The target is the lysozyme inhibitor LprI-like N-terminal domain-containing protein from the Bacteroidota/Chlorobiota group.

Target sequence: MKLVFIALFCFSLNAVAQTQTELNQDAYAEFAEADKELNNVYQNILKTYKSDSQFISKLKSTQRIWIEFRNAELEMKFPRKDKSYYGSSYPMCKALYLKELTEERTKKLKVWLSGIQEGDVCQGSVKSV

Starting antibody Fv, numbered sequentially along the heavy (HC) and light (LC) chains: VH: QVQLQESGAGLVKPSETLSLTCGVAGGFIFNQKWSWIRQPPGKGLEWIGEIRYPYLTNYNPSLKSRVTISVDTSKSQFSLKLSSVTAADTAVYYCARAKQLQSRWVYLAYWGQGTLVTVSS VL: DIQMTQSPSILSASVGDRVTITCRASQSDIYNLAWYQQKPGKAPTLVIYDVNDRYSGVPSRFSGTESGTEFTLTISSLQPDDFATYYCQQYYDDRLTFGQGTKLEIK

Predicted complex (target, then binder):
Amino acid sequence: MKLVFIALFCFSLNAVAQTQTELNQDAYAEFAEADKELNNVYQNILKTYKSDSQFISKLKSTQRIWIEFRNAELEMKFPRKDKSYYGSSYPMCKALYLKELTEERTKKLKVWLSGIQEGDVCQGSVKSV
Amino acid sequence: QVQLQESGAGLVKPSETLSLTCGVAGGFIFNQKWSWIRQPPGKGLEWIGEIRYPYLTNYNPSLKSRVTISVDTSKSQFSLKLSSVTAADTAVYYCARAKQLQSRWVYLAYWGQGTLVTVSS
Amino acid sequence: DIQMTQSPSILSASVGDRVTITCRASQSDIYNLAWYQQKPGKAPTLVIYDVNDRYSGVPSRFSGTESGTEFTLTISSLQPDDFATYYCQQYYDDRLTFGQGTKLEIK
Repeated sequence: MKLVFIALFCFSLNAVAQTQTELNQDAYAEFAEADKELNNVYQNILKTYKSDSQFISKLKSTQRIWIEFRNAELEMKFPRKDKSYYGSSYPMCKALYLKELTEERTKKLKVWLSGIQEGDVCQGSVKSV
Repeated sequence: QVQLQESGAGLVKPSETLSLTCGVAGGFIFNQKWSWIRQPPGKGLEWIGEIRYPYLTNYNPSLKSRVTISVDTSKSQFSLKLSSVTAADTAVYYCARAKQLQSRWVYLAYWGQGTLVTVSS
Repeated sequence: DIQMTQSPSILSASVGDRVTITCRASQSDIYNLAWYQQKPGKAPTLVIYDVNDRYSGVPSRFSGTESGTEFTLTISSLQPDDFATYYCQQYYDDRLTFGQGTKLEIK
């Protein structure tokens, strides 16, 4: 009975030993993967719709504005310039917020790849399936 | 408006380490891509490497063993260290920042004015 | 092995001329090409990105096109301010590579 508690205590200590630096790096890696997925989706839309020059022009300008918006959202959430104000988890929190915004944008843009049902009066530029 | 300014010693002895900093004004650093480029006198542009702060670095394979790019966010600066220099490393050195265009971080929209570094005894 | 071969090395032209500068990729999978202008003693400036998109503030006389592995910068009516050295650039496999440059000189 006492040996089981000692073994569990040792495993618990090892499980809690992840550093804040490791958490920060992991969060940024998750964001970087989300950012790569957004770029892949965006490039696929450009390829799929390449013959629709009006849509492509608006897509390009809209994505440029959205990237600026994402950066501004980060500044709004973390407006203080003094790094010590937010503590050692600050890089993790910034990365997770960027990931959230990026995944939401990717979900929105994926509609242009999956398309929508013919007869939707709100279809706009989205392709029919 | 993003503004960049290179600084550091203009004269470096052979076999020593070239060390430059780039001061950044009017922009944020997190998740931005920062680059170093050089141009030997009378020659073309050579990319040295980049960092997408805080963790993503890529270096020119021909220089990779000698190059370190780092960022000091408290000073709004990023740095280049190039070790074991020779006369072939004499060049104008530029810092630059990529702008994300078409969802790509490959276009250098912002450049510093450049600084000449001479490698000589 | 990805290389950008830029031609010509030197191009002489007069104000009002239509000029073209060519950059050839060694492979057909290059598509994020850019063009930079550099005046003597100055840093390069971005002119064209993504093959054919003009960067902010770039005059409409500058244009980019592609055909297969060949990429072309065209200046439709050369102005005095356009005499400079031009570099193409690609980004592939986490590496940024410049062409060797084209010096555009007054004739």

All structures and binding outcomes here are predictions, and none was checked by experiment.

In round 1, LC Y31F made a stronger predicted binder than the starting design and became the incumbent. The CDR-L1 tyrosine had made no stable contact, whereas phenylalanine lay against target L46. Removing the hydroxyl probably suited that hydrophobic neighbour, although HC Q102 and HC S103 lost hydrogen bonds to the target.

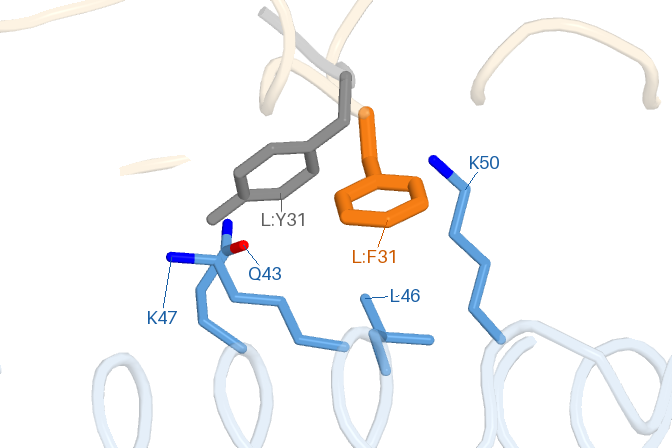
LC Y31F, with the old side chain in gray laid onto the new pose, the new one in orange, and target Q43, L46, K47 and K50 in blue. These views use one predicted model apiece and draw its polar contacts as dashes; the discussion ignores those that don't recur across predictions.

With HC Q102R in round 2, predicted affinity fell sharply. This CDR-H3 glutamine had nestled against target N39, Y42 and Q63, and the variant could not be placed reliably. A longer, charged side chain may have fitted poorly so near target K60 and R64.

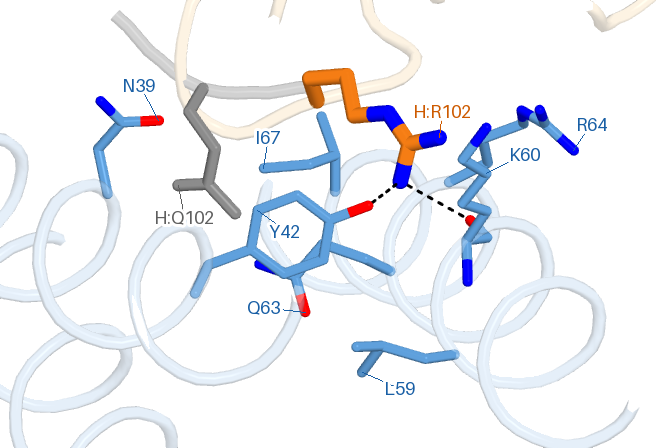
HC Q102R with target N39, Y42, K60, Q63 and R64.

For HC F28S with HC Q102G, in round 3, computed affinity declined steeply. HC F28 in CDR-H1 had rested on target N71 and E75, so both mutations removed contacting side chains. No trustworthy pose emerged, and the blame could not be divided.

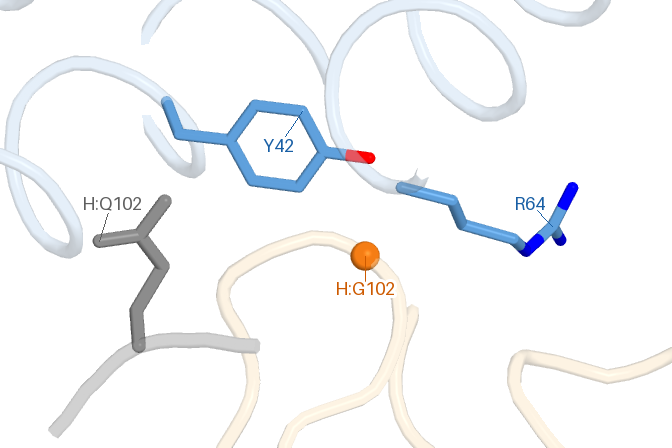
HC Q102G with target Y42 and R64, the old binder superposed on the new pose.

The round 4 complex, carrying HC W105Y and HC V106S, was modelled as much tighter than the incumbent, and both mutations were kept. In CDR-H3, the tryptophan had contacted target Y42 and Q43, while the tyrosine met N39 and Q43. HC position 106 had no persistent contact before or after. Meanwhile, LC D29 replaced LC E66 as the salt-bridge partner of target K50. Smaller, more polar side chains may have let the loop settle better, but neither mutation was tested alone.

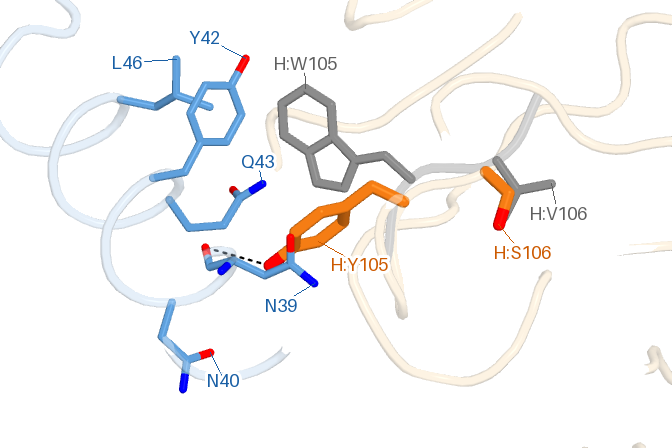
HC W105Y and HC V106S with target N39, Y42 and Q43.

In round 5, the computed affinity of HC F30I with LC Y49Q dropped far below the incumbent's. HC F30 in CDR-H1 had sat among target Y28, L74, P91, K94, A95 and L98, and the framework residue LC Y49 had leaned on target R64. The variant had no reliable pose. Either ring could have mattered, though the largely hydrophobic surroundings of HC F30 looked well suited to phenylalanine.

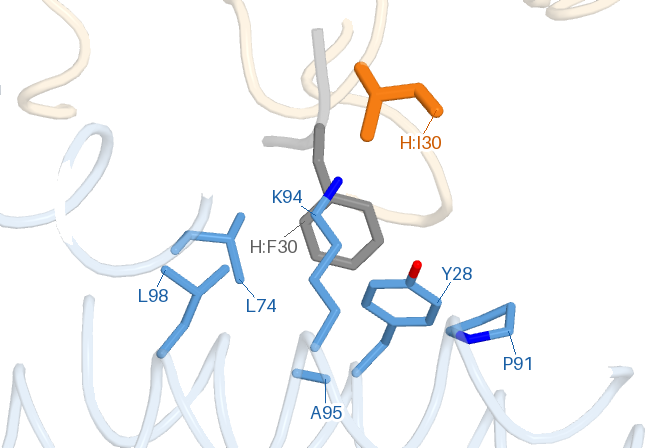
HC F30I with target Y28, L74, P91, K94, A95 and L98.

The round 6 variant, HC R52H with LC D50Q, showed poorer predicted binding. HC R52 in CDR-H2 had formed a salt bridge with target D35, which histidine only grazed. In CDR-L2, the glutamine kept a backbone hydrogen bond to target K60 but reduced the salt bridge with R64 to a hydrogen bond. Giving up complementary charges was the likely cost.

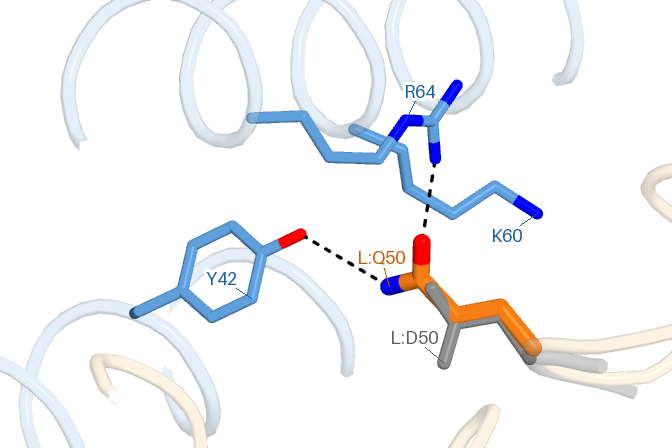
LC D50Q with target Y42, K60 and R64.

In round 7, HC Y55V with HC L101M made a weaker predicted binder than the incumbent. The CDR-H2 tyrosine had stretched along a target helix over N24, Q25 and Y28, whereas valine reached only Y28. Methionine at HC position 101 stayed as marginal as leucine, so the lost ring seemed the likelier cause.

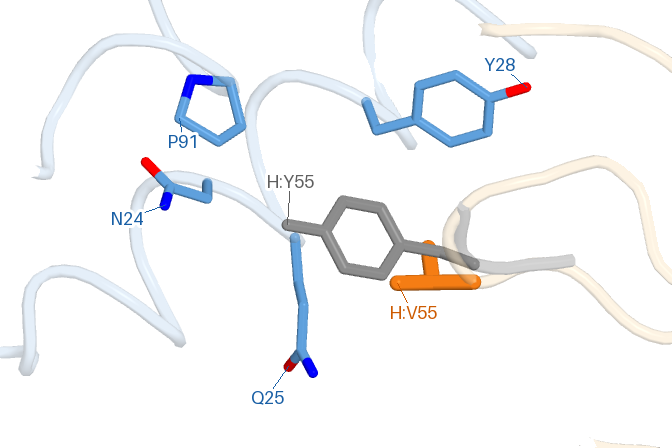
HC Y55V with target N24, Q25, Y28 and P91.

With HC Y53R and LC D53S in round 8, expected affinity decreased greatly. HC Y53 had only brushed target Y28, but LC D53 had formed salt bridges with target K60 and R64. Removing that carboxylate plausibly hurt, although without a dependable pose the arginine's part remained unclear.

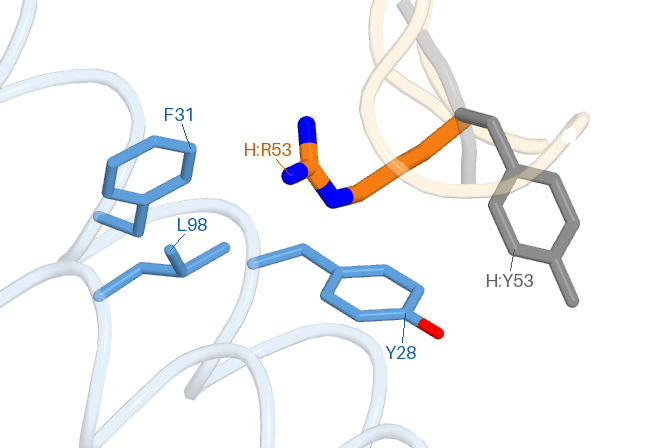
HC Y53R with target Y28, F31 and L98, the old binder superposed on the new pose.

For HC Y105H with LC D53Y, in round 9, modelled affinity declined. Histidine lost the contacts with target N39 and Q43, and the new LC tyrosine lay against target R64 without replacing the aspartate's salt bridges. LC D29 also lost its bridge to target K50. New contacts from CDR-H3 to target D35 apparently did not compensate.

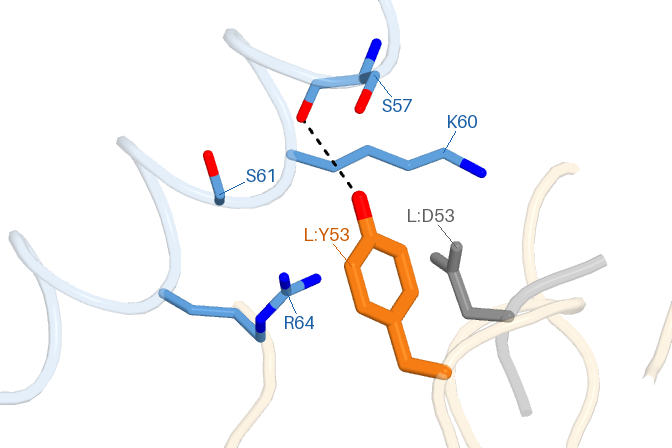
LC D53Y with target S57, K60, S61 and R64.

The round 10 complex, with HC L101Y and HC R104G, was predicted to be tighter, and this variant became the incumbent. The tyrosine skimmed target I67 and R70 as leucine had, and just reached D35. Glycine, like arginine before it, hardly met target N39. HC Q100 gained packing against target I67, but it had done so in losing variants too, so the contacts did not readily explain the improvement.

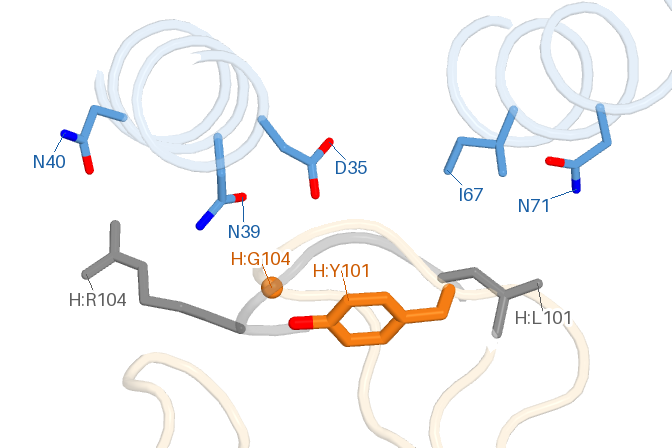
HC L101Y and HC R104G with target D35, N39 and I67.

In round 11, the computed affinity of HC Y105I was about on par with the incumbent's, and tyrosine was retained. The ring had by now been resting on target Y42, while isoleucine made only glancing contact with N39 and Y42. HC Y101 gained a backbone hydrogen bond to target R70 as HC Q100 left target I67. An aromatic side chain therefore seemed dispensable here.

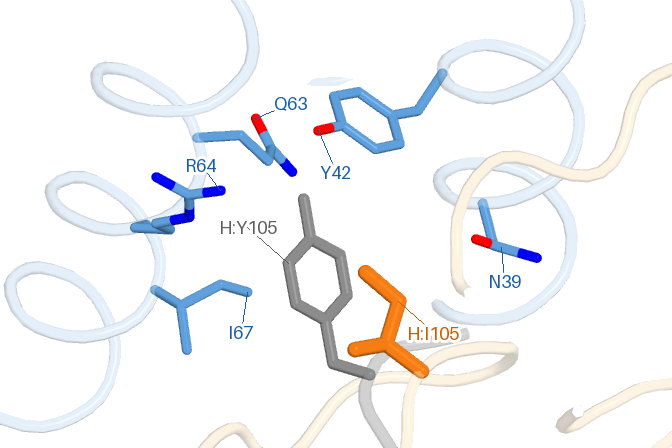
HC Y105I with target N39, Y42, Q63, R64 and I67.

The round 12 variant, LC D50W, showed much poorer predicted binding. Tryptophan kept the backbone hydrogen bond to target K60 and added packing against Y42 and K60, but forfeited the salt bridge with R64. As a single mutation, it gave the cleanest suggestion that this basic patch preferred a small acid to a large aromatic surface.

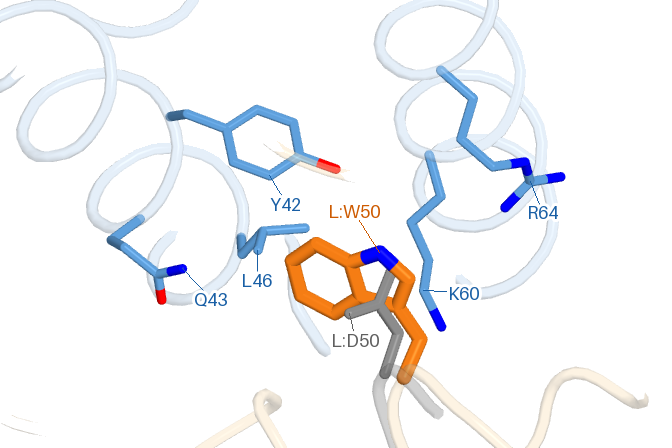
LC D50W with target Y42, K60 and R64.

In round 13, HC S103K with LC D50I made a far weaker predicted binder. The CDR-H3 serine had sat against target D35 with a backbone hydrogen bond, and LC D50 had paired with target R64. The variant could not be positioned with confidence. Losing the aspartate may have been enough, leaving the effect of lysine unknown.

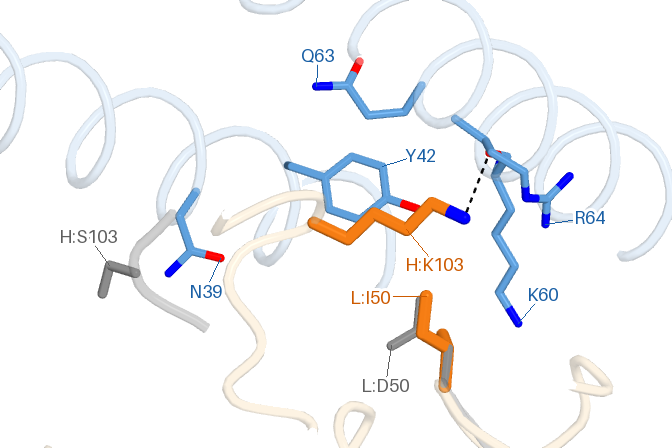
HC S103K and LC D50I with target N39, Y42, K60, Q63 and R64, the old binder superposed on the new pose.

With HC R52I and LC D53Y in round 14, predicted affinity fell heavily. Isoleucine lost hold of target D35, and tyrosine traded the salt bridges to target K60 and R64 for packing alone. CDR-H1 shed contacts as well. HC Y101 picked up a hydrogen bond to target D35, apparently a poor substitute for the missing ion pairs.

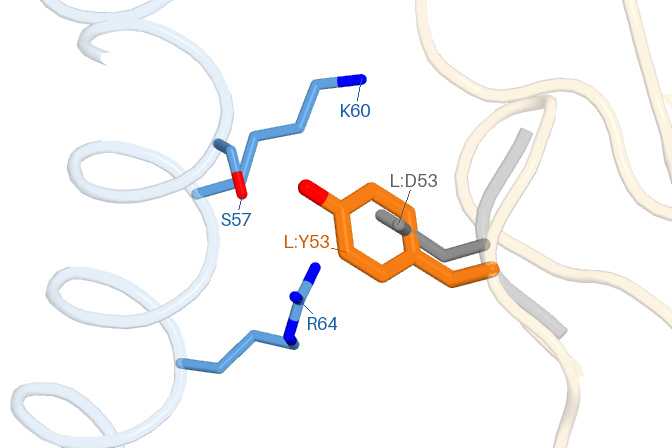
LC D53Y with target S57, K60 and R64.

The best design overall was the round 10 variant, carrying LC Y31F together with HC L101Y, R104G, W105Y and V106S. It was predicted to bind far better than the start, with a confidently modelled interface.

Final sequence: VH: QVQLQESGAGLVKPSETLSLTCGVAGGFIFNQKWSWIRQPPGKGLEWIGEIRYPYLTNYNPSLKSRVTISVDTSKSQFSLKLSSVTAADTAVYYCARAKQYQSGYSYLAYWGQGTLVTVSS VL: DIQMTQSPSILSASVGDRVTITCRASQSDIFNLAWYQQKPGKAPTLVIYDVNDRYSGVPSRFSGTESGTEFTLTISSLQPDDFATYYCQQYYDDRLTFGQGTKLEIK

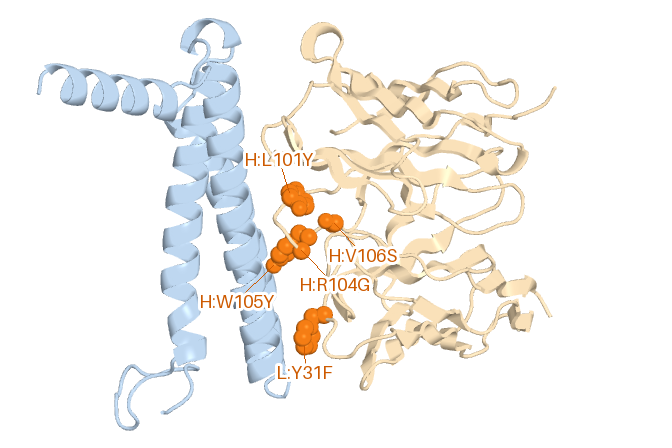
The final complex, with the target in pale blue, the binder in pale orange and side chains that differ from the start as orange spheres.

Taken together, the predictions favored a binder that matched the charges on the target's helices: aspartates at LC 50 and 53 facing target K60 and R64, and arginine at HC 52 facing target D35. They also favored aromatic packing, with HC F30 in the patch around target L74 and L98, HC Y55 along target N24 to Y28, LC Y49 on target R64 and LC F31 on target L46. In CDR-H3, neutral glutamine suited HC 102 beside target Q63, while HC 105 accepted tyrosine or isoleucine. The evidence was firmest at LC 31, LC 50, HC 102 and HC 105, which were mutated singly, and the rest was inferred from pairs. The changes to avoid were trading salt bridges for neutral or bulky side chains, removing the contacting rings of CDR-H1 and CDR-H2, and putting arginine at HC 102.